# Minibinder variants against a polymerase beta nucleotidyltransferase domain

The site on this polymerase beta nucleotidyltransferase domain-containing protein poses a mixed chemical problem. One helix presents leucine and methionine close to glycine, glutamines and positively charged arginines, while a neighbouring strand adds a negatively charged aspartate. A binder meets greasy, polar and oppositely charged groups within a small area.

Target sequence: MLSPEQTSQLEHLAREHGWELLVLFGSTARDGTGRDIDLAVQPAEMPGLMTQGRWQRQLEEILEPCPVDLLVLSEGTSPLTRFEVFRDGVCLYEAQAGRFHAEQDRAFFLHADSVLFQQHRMEGTDAS

Starting minibinder, 77 residues: SPSKEEVRKAKKQFKGFSEEKKAQYLYALYTGYRSGSQAPIKQLAKEAPENKDIVPVLYAVYKKRMDKAEGGEERNQ

Modelled complex:
């Protein structure tokens, strides 16, 4: 569970870096049992890997002693990965009201489309 | 695959990095490892051209260590 101080520090960090979203996901989000804290960030602009590593360290400093596993969302993030983030994810920060819900809806749509595509391929190959 | 000398030099240089630089490199190596792609490794080399020669060596060492850890159950005894 995040303290009020940690929540304030996360909000400050998100504003400083111009993040659109900060989302808690994975086993910690589902039932609070994970040892690592899985966080997803939607950045305003896609950063380089060195910057992403700095962000992970800054998050770890706020969330000590829990290790942080940072995922930076991009156009290349697969529908399955987005689905895992948003299915049971908890919004810790959004720059604009409604942004989390919109991205959650998009993640569900992309995942469903991906599953339907796989089903159509299998139906076509099994048409015998 | 890298020579023993290449590994030794890469490890020594990595140990000399600041804690922030170590964390940044480890993040990139982990990203490449989890993805199963060389793209993050190539990107790290581009972002840190002063260390481009050791990046593939560091990844080879990292991957070997991580593969061994994931196969830890292979020890059996």
């Amino acid at each position: 569970m995040l303290s009020p101080e940690q929540t304030s520090q996360l909000e400050h960090l998100a504003r400083e870096h111009g993040w659109e979203l900060l989302v808690l996901f994975g086993s910690t989000a589902r039932d609070g049992t994970g040892r690592d804290i899985d966080l997803a960030v939607q950045p305003a602009e896609m950063p380089g890997l060195m910057t992403q590593g700095r962000w992970q360290r800054q998050l770890e400093e706020i969330l000590e002693p829990c290790p942080v596993d940072l995922l930076v969302l991009s156009e290349g993030t697969s529908p399955l990965t987005r689905f895992e983030v948003f299915r049971d994810g908890v919004c810790l920060y959004e720059a604009q009201a409604g942004r989390f819900h919109a991205e959650q809806d998009r993640a569900f749509f992309l995942h469903a489309d991906s599953v339907l595509f796989q089903q159509h391929r299998m139906e076509g190959t099994d048409a015998s | 695959s890298p020579s023993k000398e290449e590994v030794r030099k890469a490890k020594k240089q990595f140990k000399g990095f600041s804690e922030e630089k170590k964390a940044q490199y480890l993040y990139a190596l982990y990203t490449g490892y989890r993805s199963g792609s060389q793209a993050p490794i190539k990107q790290l080399a581009k972002e840190a051209p002063e260390n481009k020669d050791i990046v593939p060596v560091l990844y080879a060492v990292y991957k070997k260590r991580m593969d061994k850890a994931e196969g830890g159950e292979e020890r059996n005894q």

All structures here are predictions, and each effect comes from comparing computed interfaces, with nothing measured in an experiment.

The starting binder uses its second and third helices. From helix 2, Gln24 and Tyr27 lie against the target helix around Gly53, Glu20 pairs with target Arg57, and Tyr30 and Arg34 reach target Asp69. Binder Tyr25 and Ala28, together with Gln43, Leu44 and Glu47 from helix 3, surround target Leu49 and Met50. Each design below is made from the running best and compared with it.

## Around target Leu49 and Met50

Design 1 swaps binder Thr31 to Gln in helix 2 and is predicted to boost binding greatly. Both side chains only graze target Leu49, and elsewhere binder Tyr30 loses its hydrogen bond to target Asp69, so the contacts do not explain the gain. Glutamine generally suits a helix better than the beta-branched threonine, and it may steady this part of the binder. Gln31 is carried forward in the new running best.

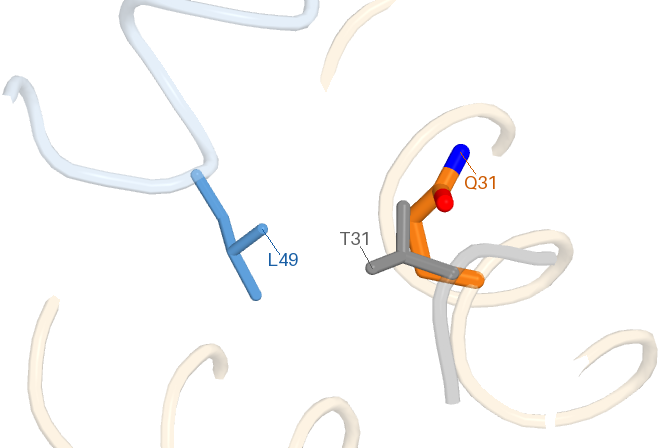
Binder Thr31 to Gln beside target Leu49, with the old side chain in gray, the new one in orange and the target residue in blue. Here and below, any dashes link polar atoms that lie close in one sampled model; the text follows the consensus of the predictions, so the two can differ.

Design 2 combines Gln24 to Glu in helix 2 with Glu47 to Asn in helix 3, and predicted binding diminishes sharply. In the running best, binder Gln24 hydrogen-bonds to the backbone of target Met50 and rests against Met50, Gly53 and Arg54. Binder Glu47 lies along target Gly48, Leu49 and Met50, hydrogen-bonding to the backbone of Leu49 and Met50. The variant has no reliable placement on the target. One swap adds a charge while the other removes a charge and shortens the side chain, and either could be responsible.

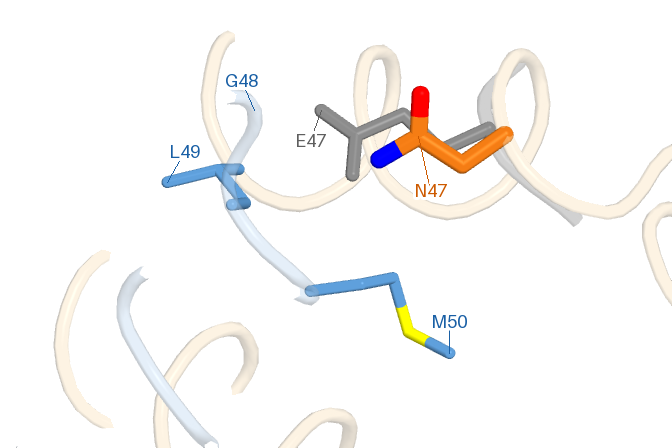
Binder Glu47 to Asn, overlaid on the earlier pose, with target Gly48, Leu49 and Met50.

Changing only Gln24 to Phe, design 3 is predicted to diminish binding greatly. A phenyl ring cannot replace the amide's hydrogen bond to the target Met50 backbone, and no convincing complex emerges. The ring may also be too bulky for such a close approach to target Gly53.

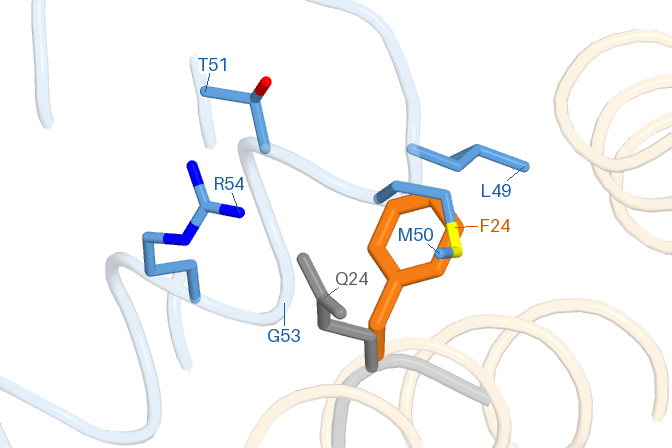
Binder Gln24 to Phe, superimposed on the earlier pose, near target Met50, Gly53 and Arg54.

## Along the target helix

Design 4 carries Glu20 to Ile and Tyr27 to Leu, both in helix 2, and the pair is predicted to diminish binding severely. In the running best, binder Glu20 lies against target Arg54 and Arg57, with its salt bridge now going to Arg54. Binder Tyr27 covers target Gln52, Gly53 and Gln56 and hydrogen-bonds to Gln52. Aliphatic replacements can supply neither polar interaction, which plausibly explains why the variant's position is uncertain, though the two effects cannot be separated.

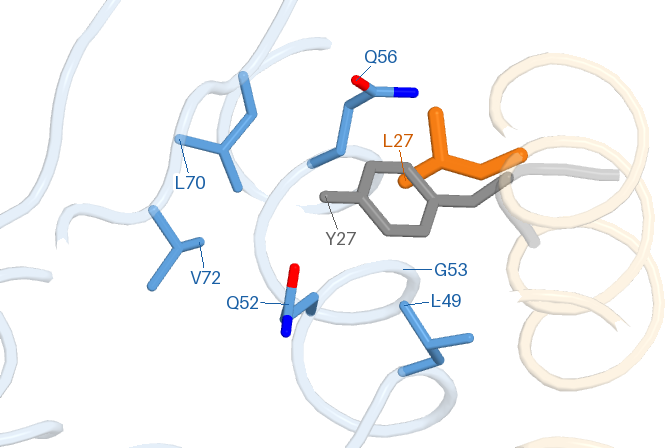
Binder Tyr27 to Leu, laid onto the earlier pose, facing target Gln52, Gly53 and Gln56.

With Ala23 to Trp and Gln24 to Trp, neighbours in helix 2, design 5 has greatly diminished predicted binding. The binder's small Ala23 sits against target Arg57, next to the place where binder Gln24 reaches the target backbone. The variant yields no trustworthy bound arrangement. Two indole rings may crowd the helices apart, although losing the glutamine could be enough by itself.

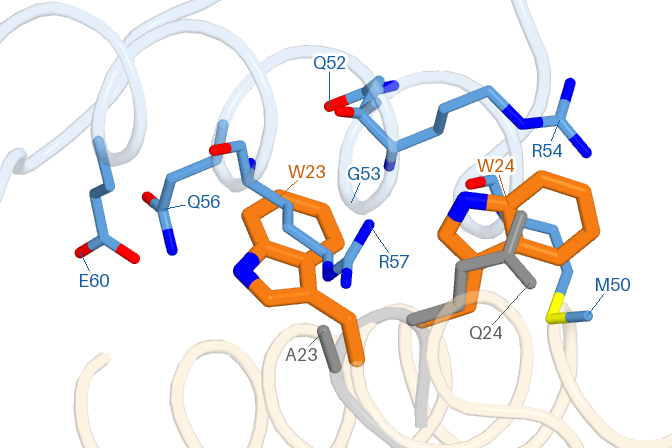
Binder Ala23 to Trp and Gln24 to Trp on the earlier pose, with target Met50, Gly53, Arg54 and Arg57.

Design 6, Glu47 to Lys in helix 3, is predicted to diminish binding by a wide margin. The glutamate meets the backbone of target Leu49 and Met50 at the start of a helix, where exposed NH groups and a partial positive charge welcome a carboxylate. Lysine is positive and its side chain cannot accept those hydrogen bonds, a likely reason that the binder finds no clear seat.

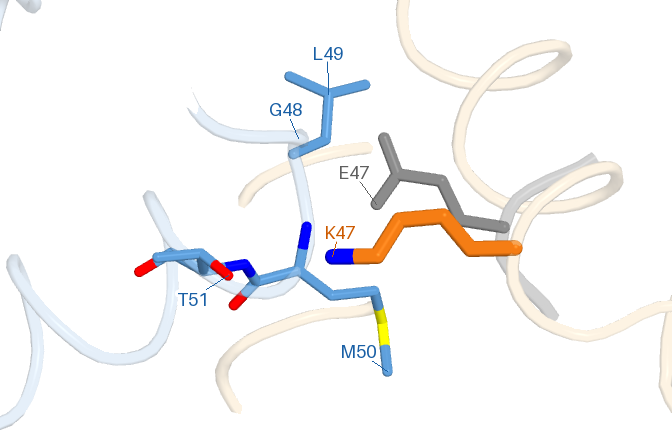
Binder Glu47 to Lys, overlaid on the earlier pose, beside target Gly48 through Thr51.

In design 7 the swap is Gln24 to Leu, and predicted binding is strongly diminished. Leucine is near glutamine in size and could in principle lie against target Met50, but its side chain cannot hydrogen-bond to that residue's backbone. The complex is poorly defined. Taken with the phenylalanine result, this suggests that the missing amide matters even without added bulk.

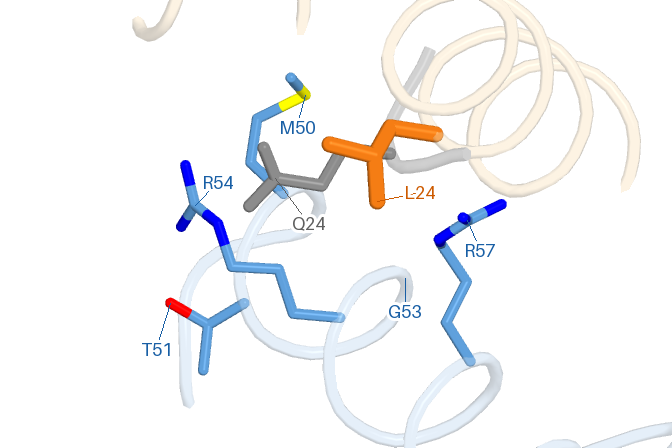
Binder Gln24 to Leu with target Met50, Thr51, Gly53, Arg54 and Arg57.

Design 8 takes Tyr27 to His and is predicted to diminish binding heavily. The binder adopts a different pose, in which His27 touches target Phe108 in place of the tyrosine's partners, Gln52, Gly53 and Gln56. Histidine is aromatic and polar, but it is probably too short to cover that patch while reaching target Gln52.

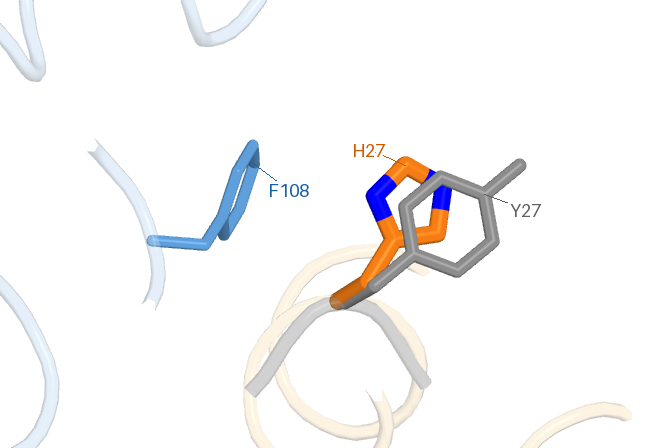
Binder Tyr27 to His near target Phe108, with the old binder laid onto the new pose.

## The centre of the site and its flanks

Design 9 pairs Tyr25 to Trp with Arg34 to Tyr, both in helix 2, and is expected to diminish binding greatly. In the running best, binder Tyr25 leans on target Met50 and binder Arg34 forms a salt bridge with target Asp69. The variant cannot be placed with confidence. Loss of the charge pair is one possible cause and crowding by the larger indole is another.

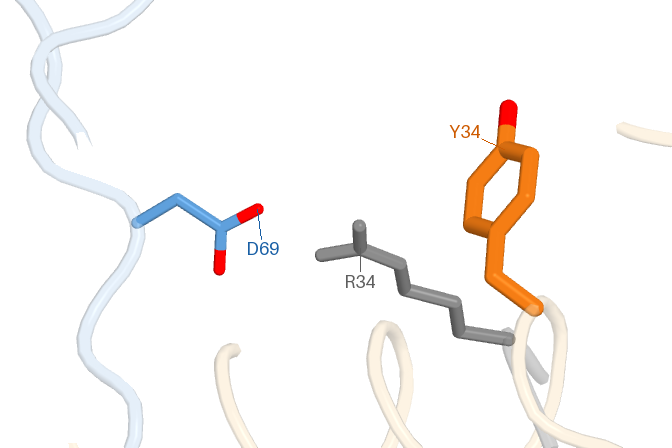
Binder Arg34 to Tyr, superimposed on the earlier pose, opposite target Asp69.

Tyr27 to Asn, in design 10, sharply diminishes predicted binding. Asparagine can form hydrogen bonds, but it lacks the reach and the broad face that tyrosine brings to target Gln52, Gly53 and Gln56, and no dependable pose results. Glycine leaves a shallow, open spot on a helix, and a flat ring seems well suited to filling it.

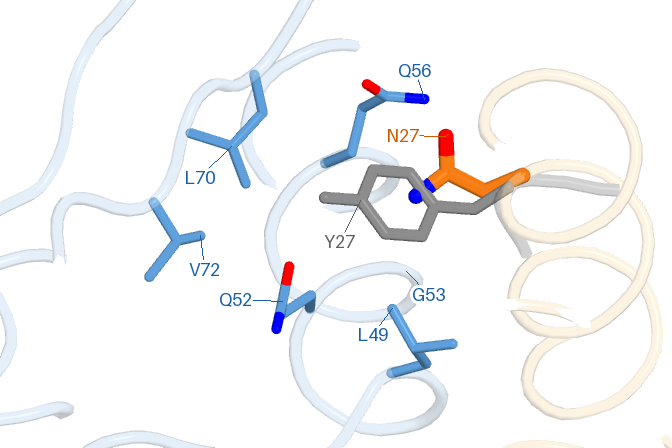
Binder Tyr27 to Asn on the earlier pose, with target Leu49, Gln52, Gly53 and Gln56.

Design 11 changes Glu19 to Tyr, early in helix 2, and is predicted to diminish binding greatly. Binder Glu19 makes only glancing contact with target Arg57, yet the variant has no well-defined bound position. The contacts leave so large an effect unexplained, though longer-range attraction to the target's arginines might contribute.

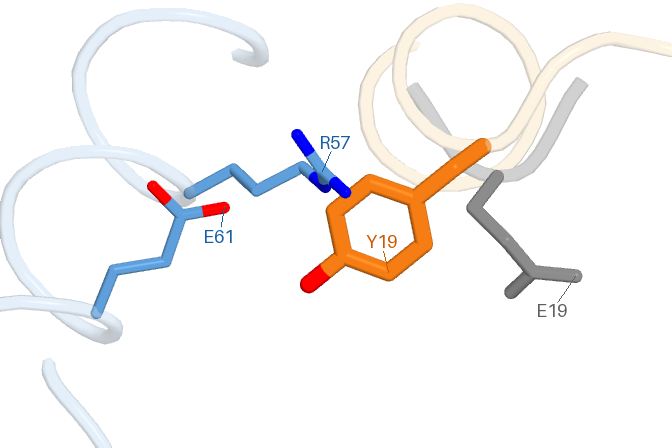
Binder Glu19 to Tyr, overlaid on the earlier pose, near target Arg57 and Glu61.

For design 12, Tyr27 to Thr, predicted binding is severely diminished. The tyrosine's contacts around target Gly53 disappear as the binder takes another pose, where Thr27 merely brushes target Phe83, Arg87 and Phe108. A hydroxyl on a short, branched side chain appears to be no substitute for one at the end of a ring.

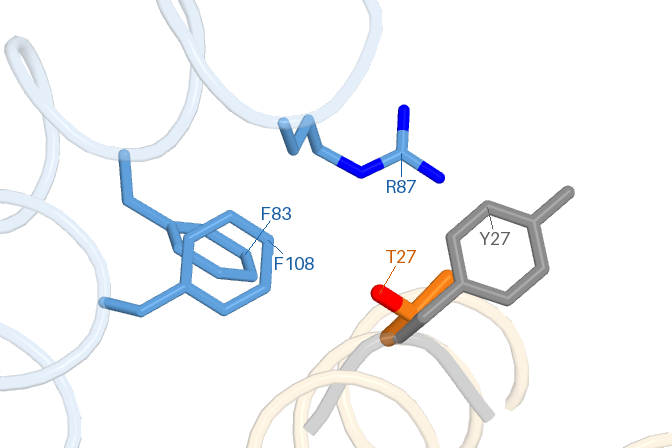
Binder Tyr27 to Thr with target Phe83, Arg87 and Phe108, the old binder laid onto the new pose.

Design 13 swaps Leu44 to Phe in helix 3, which is predicted to diminish binding steeply. Binder Leu44 is part of the hydrophobic wall around target Met50, and with phenylalanine there the docking becomes uncertain. Since both residues are nonpolar, shape is the likelier problem: the rigid ring may not fit the space that leucine occupies.

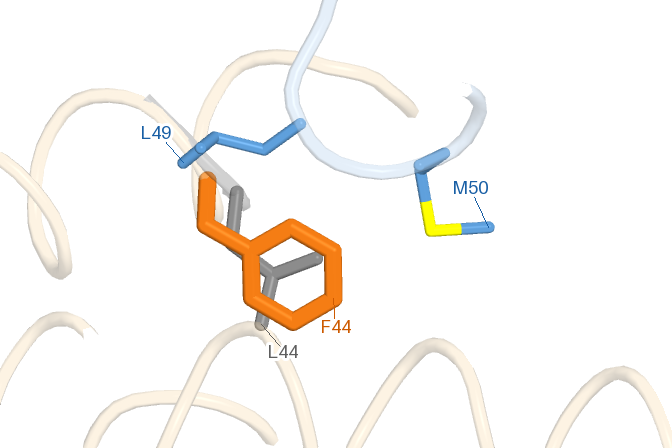
Binder Leu44 to Phe, laid onto the earlier pose, beside target Leu49 and Met50.

## Polar positions across the interface

Design 14 combines Tyr30 to Lys in helix 2 with Ala48 to Asp in the loop after helix 3, and it is predicted to boost binding. Binder Tyr30 only skims target Asp69, whereas Lys30 forms a salt bridge with it. Binder Ala48 has no consistent partner, whereas Asp48 rests against target Met50. That methionine also gains contact with binder Lys21 and loses it with binder Tyr25. The new charge pair is an appealing explanation, but neither swap is tested alone. Both join Gln31 in the running best.

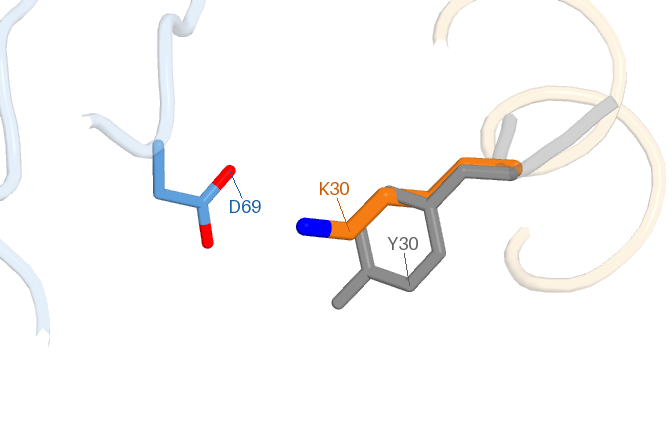
Binder Tyr30 to Lys beside target Asp69.

Design 15 changes Glu47 to Gln, and predicted binding diminishes greatly. Glutamine has almost the shape of the glutamate that lies along target Gly48, Leu49 and Met50, but it trades an accepting oxygen for a donor and carries no charge. The variant has no reliable pose. Together with the lysine result, this points to the carboxylate itself as what the target's exposed backbone favors.

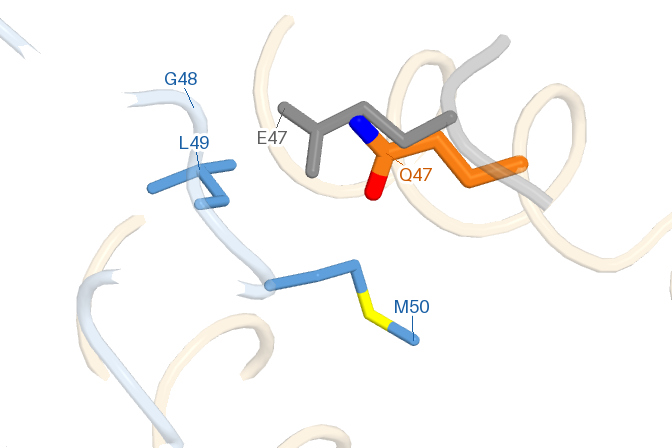
Binder Glu47 to Gln with target Gly48, Leu49 and Met50.

Ala23 to Glu and Tyr27 to Thr make up design 16, which is predicted to diminish binding. Where binder Ala23 simply touches target Arg57, Glu23 forms a salt bridge with it and also meets target Met50, in an altered pose. Binder Thr27 contacts target Leu49 and Gln52 but lacks the tyrosine's hydrogen bond and its cover of target Gly53 and Gln56. The loss is milder than with Thr27 alone, but the running best has changed in between, so Glu23 cannot be given the credit.

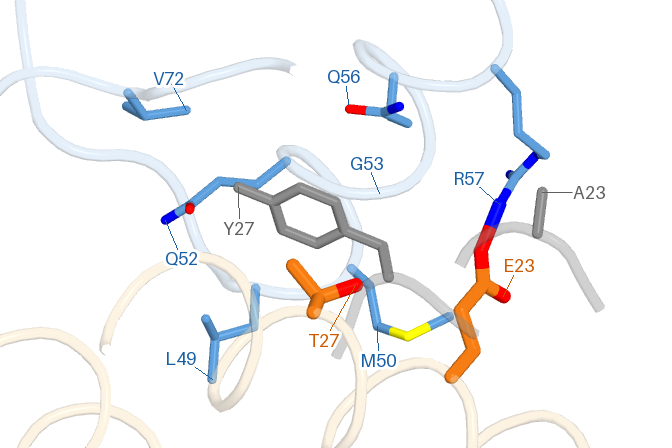
Binder Ala23 to Glu and Tyr27 to Thr with target Leu49, Met50, Gln52 and Arg57.

Design 17, Gln38 to Glu in helix 3, leaves predicted binding essentially unchanged. Neither side chain keeps in contact with the target, which probably explains why the added charge is tolerated. The swap is not carried forward.

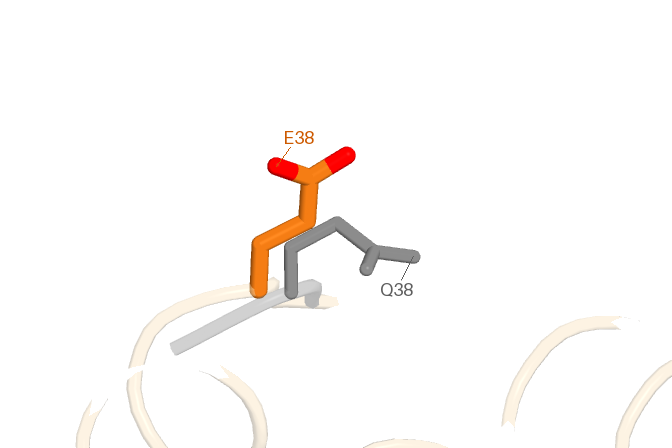
Binder Gln38 to Glu, with no target residue near enough to be drawn.

Design 18 joins Ala23 to Trp with Glu47 to Tyr and is predicted to diminish binding greatly. It puts a bulky ring where alanine meets target Arg57 and removes the carboxylate from the backbone of target Leu49 and Met50. No credible complex is obtained. The single swaps at binder position 47 suggest that losing the glutamate could suffice, so the effect of Trp23 remains open.

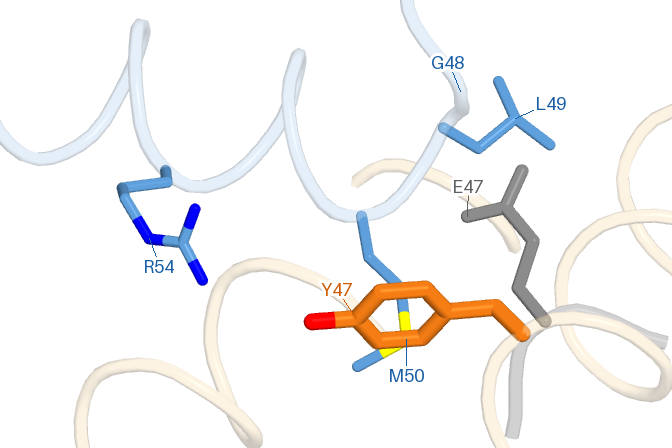
Binder Glu47 to Tyr, overlaid on the earlier pose, with target Gly48, Leu49, Met50 and Arg54.

## The whole interface

The best design overall is design 14, carrying Tyr30 to Lys, Thr31 to Gln and Ala48 to Asp. Together these swaps are predicted to boost binding greatly over the start, and the interface is modelled with confidence.

Final sequence: SPSKEEVRKAKKQFKGFSEEKKAQYLYALKQGYRSGSQAPIKQLAKEDPENKDIVPVLYAVYKKRMDKAEGGEERNQ

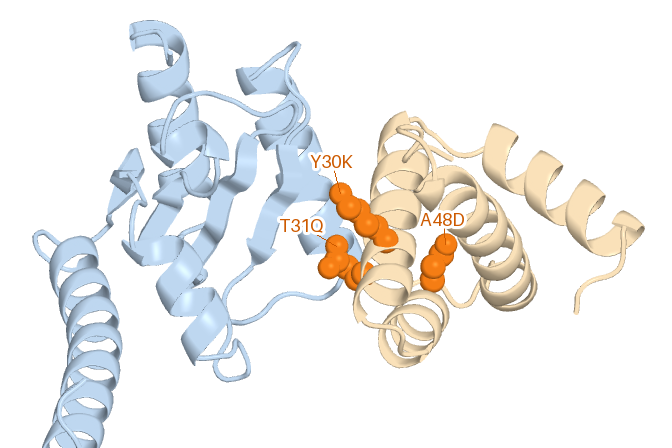
The final complex, with the target in pale blue, the binder in pale orange and the side chains that differ from the start as orange spheres.

The predictions favor a binder anchored by three side chains. Glu47 offers a carboxylate to the backbone at the start of the target helix, Gln24 offers a neutral amide to the backbone of target Met50, and Tyr27 lays a ring over target Gly53 while hydrogen-bonding to Gln52. Every design that replaces one of them has lower predicted binding, even with a swap as conservative as Glu47 to Gln.

Around these anchors, the favored design encloses target Leu49 with binder Ala28 and Gln43, and target Met50 with binder Lys21, Leu44 and Asp48. Charges are matched on the flanks, with binder Glu20 facing target Arg54 and Arg57, and binder Lys30 and Arg34 facing target Asp69, although the evidence for those positions comes from paired swaps. The predictions also prefer glutamine to threonine at binder position 31 and glutamate to tyrosine at 19, despite little direct contact.

On the binder, they argue against hydrophobic replacements at 24, smaller side chains at 27, phenylalanine at 44 and loss of the negative charge at 47.